# Substitutions in a nanobody against ribonuclease VapC

Target, the bacterial ribonuclease VapC: MITAVDSSVLLDVFLPDPDHGPASAAALRRCLAEGSLIACDVVWAEVAPRFPSEDLVRRAMGELGVAFVAQDEETALLAGSAWRAYRRAGGRRERLVPGFLVGAHARLRADRLLTRDRGFYRRWFRGLRLVEPTP

Starting nanobody: QVQLVETGGGLVQPGGSLKLSCAASGSISRFLLMGWYRQAPGKQRELVATMFNFGSSFSEDSVKGRFTISRDNAKNTVYLQMNSLKPEDTAVYYCNAYDGGEGQKDYWGQGTQVTVSS

The site on VapC comprised V13 to P16, P49 to P52, and a helical face bearing L56, R59, A60, E63 and L64. From the nanobody's CDR1, L32 lay against target F14 and F51, and L33 against target P52. CDR2 covered the helical face and reached target V13 and F14, while Y98 and Q104 of CDR3 met the target's P49 to P52 stretch.

Residues are numbered sequentially along each chain, not by an antibody scheme. All structures and binding changes here were predicted by computation, and none was observed experimentally. Each candidate was compared with the parent sequence, the best design up to that point.

## Candidate 1: G100->R

The CDR3 substitution G100->R was predicted to reduce affinity. Glycine had only grazed target F14, L15 and R50. Arginine packed against L15 and R50 and hydrogen-bonded to the R50 backbone, but it also brought its positive charge near that of R50. Repulsion, bulk or both may have outweighed the added contacts.

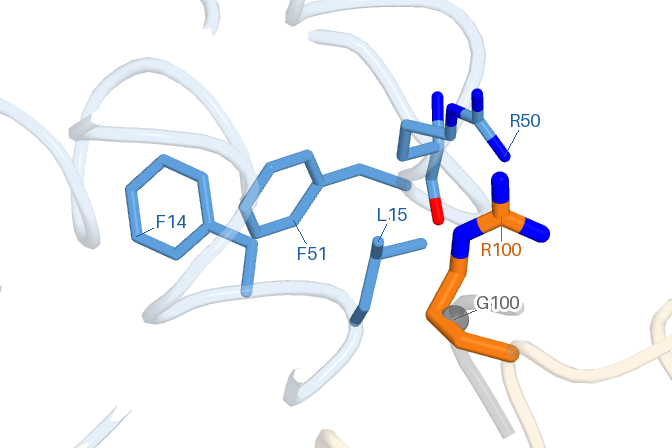
G100->R, with the old side chain in gray, the new one in orange, and target F14, L15, R50 and F51 in blue. Throughout, dashed lines are the polar contacts of just the one model drawn; the text counts only contacts that most of the models share.

## Candidate 2: G103->D

With G103->D in place, modelled binding stayed about level. Neither glycine nor aspartate at this CDR3 position kept a steady contact with VapC, so the new charge apparently had no partner. The parent sequence was retained.

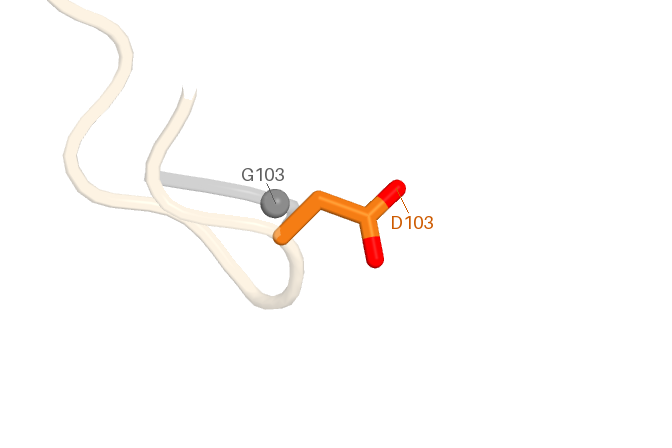
G103->D, with no target residue near enough to be drawn.

## Candidate 3: S29->T

Under S29->T, predicted binding was essentially unaffected. This CDR1 serine only brushed target P16, and threonine did the same despite its extra methyl group. Serine stayed.

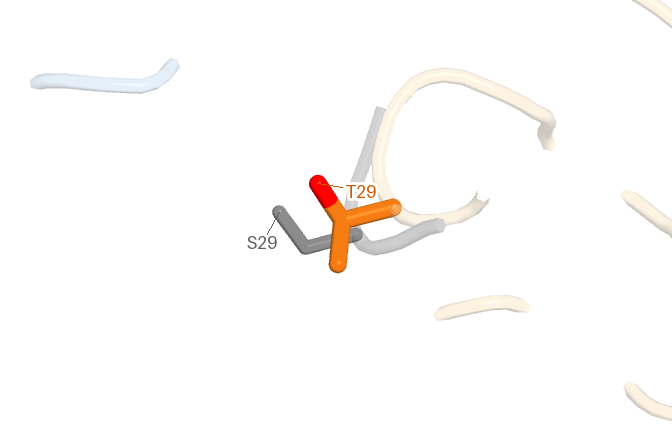
S29->T, with no target residue within drawing range.

## Candidate 4: F52->W

Computed binding stayed put with F52->W in CDR2. Phenylalanine had rested on target R59 and A60, and the larger indole also reached target F51 and L56. Binder S56, however, lost its packing against target E63. The gain and loss may have cancelled, and the substitution was not kept.

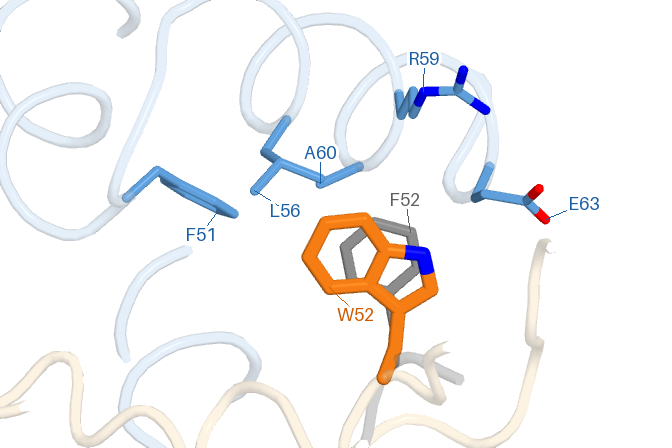
F52->W beside target F51, L56, R59, A60 and E63.

## Candidate 5: F52->L

Carrying F52->L, the nanobody roughly matched the parent sequence in predicted binding. Leucine held on to target A60 but not R59. Binder N53 lost its hydrogen bond to the target V13 backbone, and binder S56 lost its packing on target E63.

In CDR3, G100 gained a backbone-to-backbone hydrogen bond with target L15, and E102 a salt bridge with target R50. These possibly offset the CDR2 losses. Phenylalanine remained.

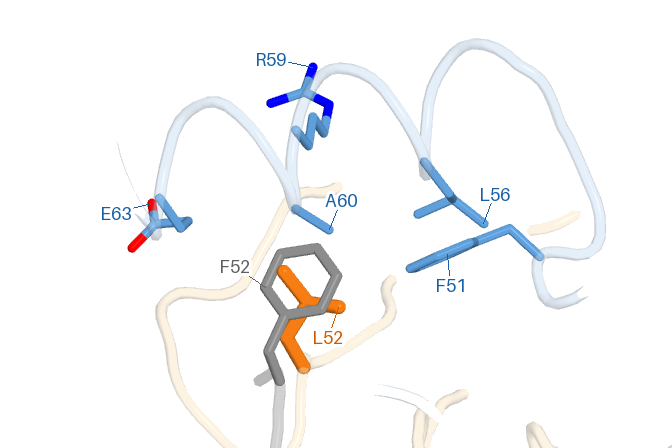
F52->L with target F51, L56, R59, A60 and E63.

## Candidate 6: S29->G

S29->G was an affinity-neutral change in the model and was set aside. Glycine, like serine, only skimmed target P16. Elsewhere, binder E102 formed a salt bridge with target R50, binder K105 brought a like charge near that arginine, and binder Q104 lost its hydrogen bond to the target P49 backbone. The serine side chain itself seemed to contribute little.

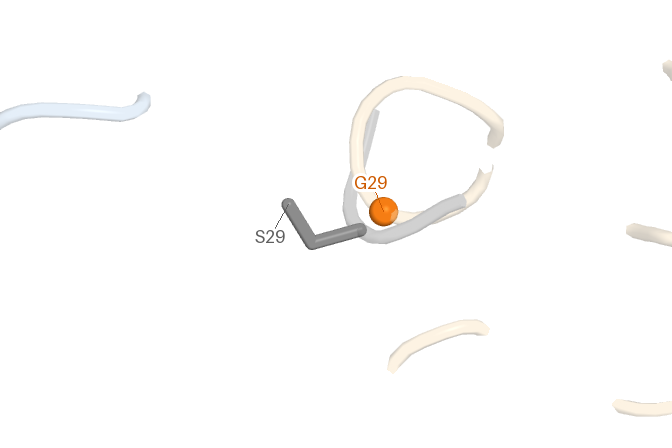
S29->G, with no target residue close enough to show.

## Candidate 7: G100->L

With G100->L in place, predicted binding fell. Where glycine had made only glancing contact, leucine packed against target F14, L15, R50 and F51, but binder Y98 lost its packing on F51. Leucine is uncharged, so repulsion could not explain this loss. Crowding was a plausible cause shared with arginine.

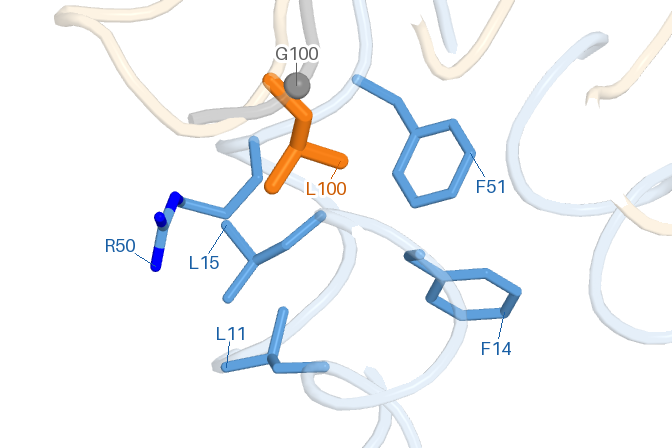
G100->L among target L11, F14, L15, R50 and F51.

## Candidate 8: G101->T

Under G101->T, computed binding was about the same. This CDR3 glycine had lightly touched target L15 and R50, and threonine settled against L15. The firmer contact brought no evident benefit, so glycine stayed.

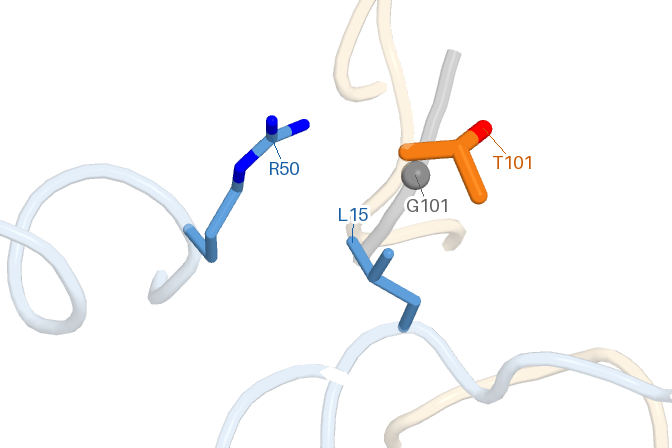
G101->T next to target L15 and R50.

## Candidate 9: G100->W

Predicted binding went down with G100->W. In place of glycine's faint contacts, tryptophan lay against target L11, F14, L15 and R50 and hydrogen-bonded to the R50 backbone. As with leucine, binder Y98 came away from target F51, suggesting that a large hydrophobic group here gained contact at a neighbor's expense.

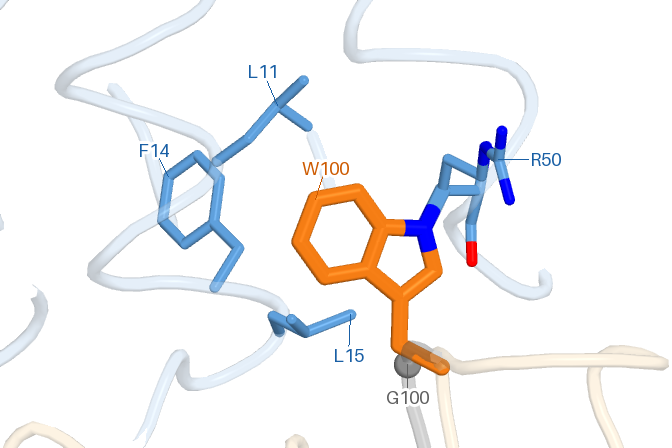
G100->W among target L11, F14, L15 and R50.

## Candidate 10: G100->S

Carrying G100->S, the nanobody was predicted to bind more strongly than the parent sequence. Serine turned glycine's loose approach into hydrogen bonds with the backbone of target F14 and L15. It also packed against target R50 and hydrogen-bonded to it through its own backbone, while binder Y98 stayed on target F51.

A small hydroxyl side chain probably suited this spot because it could satisfy exposed backbone groups without the bulk of arginine, leucine or tryptophan. G100->S entered the parent sequence.

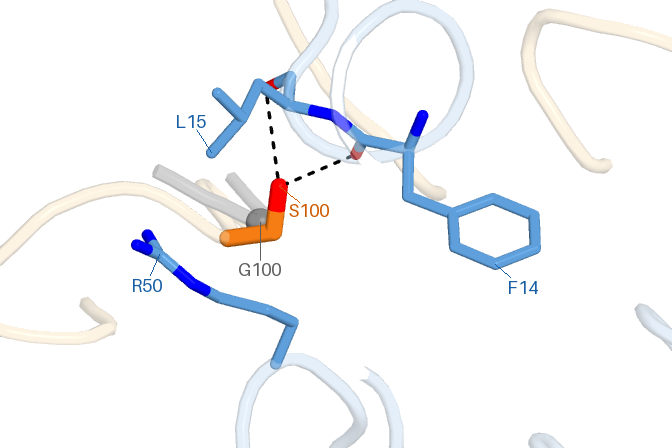
G100->S beside target F14, L15 and R50.

## Candidate 11: Y98->D

Y98->D in CDR3 was predicted to be a strongly affinity-reducing change. In the new parent sequence, tyrosine lay across target R50, F51 and P52 and hydrogen-bonded to the R50 backbone. Aspartate scarcely reached P52, and binder Q104 also lost its hydrogen bond to the target P49 backbone. A short, charged side chain apparently could not replace the broad aromatic ring, even with a target arginine in the vicinity.

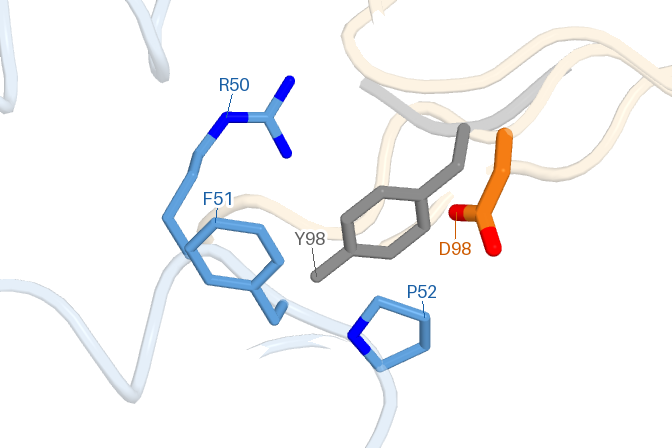
Y98->D with target R50, F51 and P52.

## Candidate 12: Q104->N

With Q104->N in place, modelled binding held level. Asparagine is shorter by a methylene but keeps the amide, and the hydrogen bond from this CDR3 position to the target P49 backbone persisted. Either length seemed adequate, and glutamine was retained.

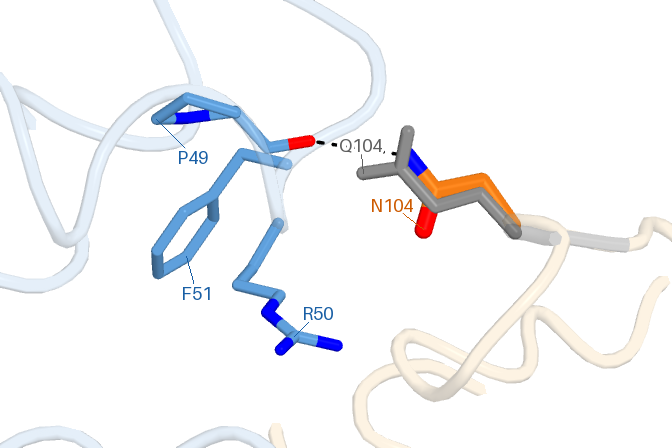
Q104->N near target P49, R50 and F51.

## Candidate 13: L33->V

Under L33->V in CDR1, predicted binding was little changed. Leucine had packed against target P52, whereas the shorter valine only grazed target L56. Binder F54 gained packing on target E63, and binder framework residue E60 formed a salt bridge with target R59, but binder S56 lost a hydrogen bond to E63. The exchange appeared even, and valine was not adopted.

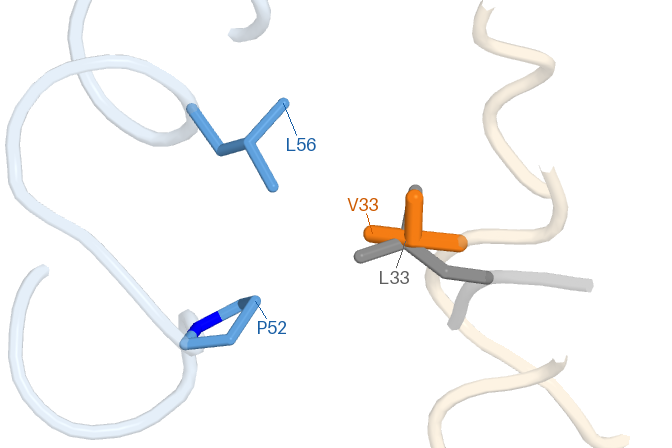
L33->V beside target P52 and L56.

## Candidate 14: L33->F

Computed binding went up with L33->F. Phenylalanine kept leucine's contact with target P52 and extended to target L56. Binder F52 and F54 both gained packing on target E63, and binder E60 paired with target R59, while binder S56 lost its hydrogen bond to E63.

The salt bridge and the F54 contact had also appeared with valine, without a net gain. The ring spanning P52 and L56, perhaps helped by the new F52 contact, was therefore the likelier explanation. L33->F joined G100->S in the parent sequence.

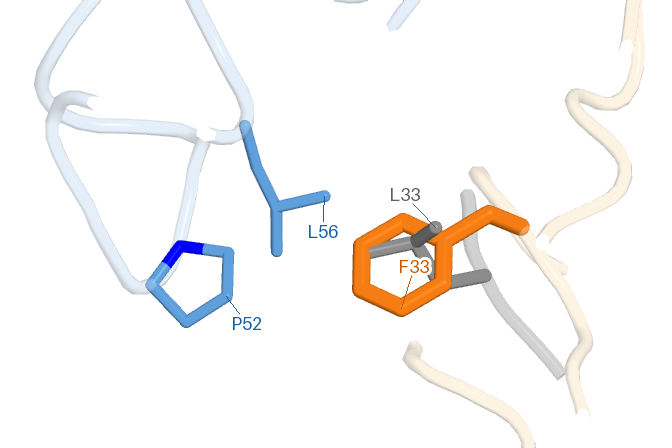
L33->F beside target P52 and L56.

## Candidate 15: G101->Q

Carrying G101->Q, the nanobody formed a predicted interaction about as strong as that of the parent sequence. Glycine had only brushed target L15 and R50, while glutamine packed against L15 and hydrogen-bonded to the backbone of target L15 and P16. These contacts did not explain the lack of a gain, and the substitution was not kept.

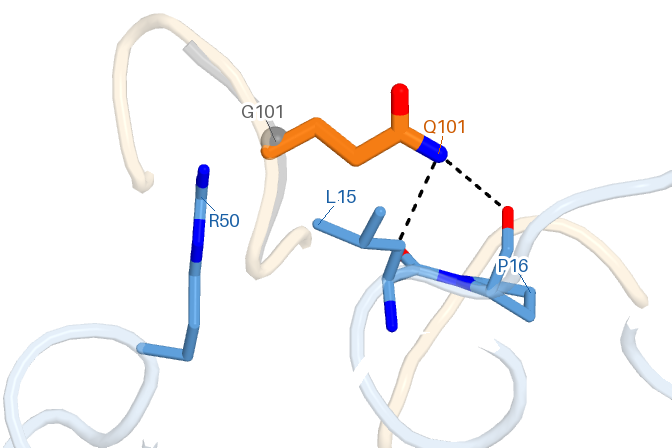
G101->Q with target L15, P16 and R50.

## Candidate 16: F58->N

F58->N in CDR2 was an affinity-reducing change in the model. Phenylalanine had lain against target L56 and R59, but asparagine made no lasting contact, and binder F54 and S56 both lost their packing on target E63. The ring probably covered the leucine and the aliphatic part of the arginine, helping to seat CDR2 on the helix. Phenylalanine stayed.

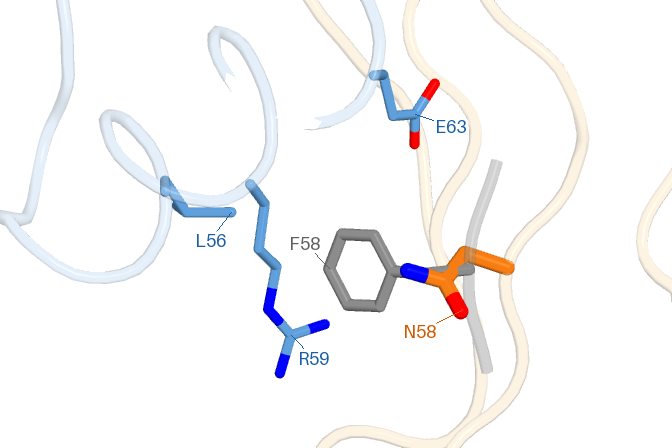
F58->N near target L56, R59 and E63.

## The final design: L33->F with G100->S

The best design carried L33->F and G100->S. It was predicted to bind far better than the starting nanobody, and its interface was modelled with confidence.

Final sequence: QVQLVETGGGLVQPGGSLKLSCAASGSISRFLFMGWYRQAPGKQRELVATMFNFGSSFSEDSVKGRFTISRDNAKNTVYLQMNSLKPEDTAVYYCNAYDSGEGQKDYWGQGTQVTVSS

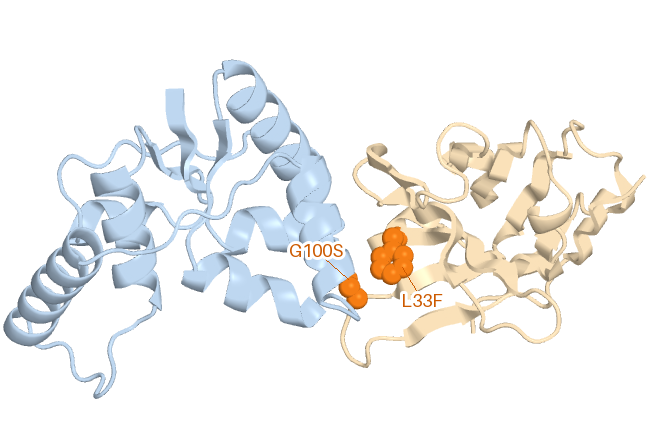
The whole final complex, with VapC in pale blue, the nanobody in pale orange, and the side chains from L33->F and G100->S as orange spheres.

## What VapC wants from a binder

The predictions favored a largely aromatic binding surface, with binder Y98 on target F51 and P52, binder F33 spanning target P52 and L56, and binder F58 on target L56 and R59. Binder L32 and F54 covered the hydrophobic patch around target F14, though neither was varied. Binder position 52 accepted phenylalanine, tryptophan or leucine about equally.

Around this packing, the model favored polar groups that met the target's backbone, most clearly a small serine at binder position 100 against target F14 and L15. Either amide served at binder position 104 for target P49. Binder N53 bonded to the target V13 backbone and binder E60 paired with target R59, but neither was tested by substitution.

The predictions argued against bulky side chains at binder position 100, and against replacing the rings at 98 and 58 with short polar or charged residues. The substitutions tried at binder positions 29, 101 and 103 made little difference, and added contacts alone did not reliably improve predicted binding.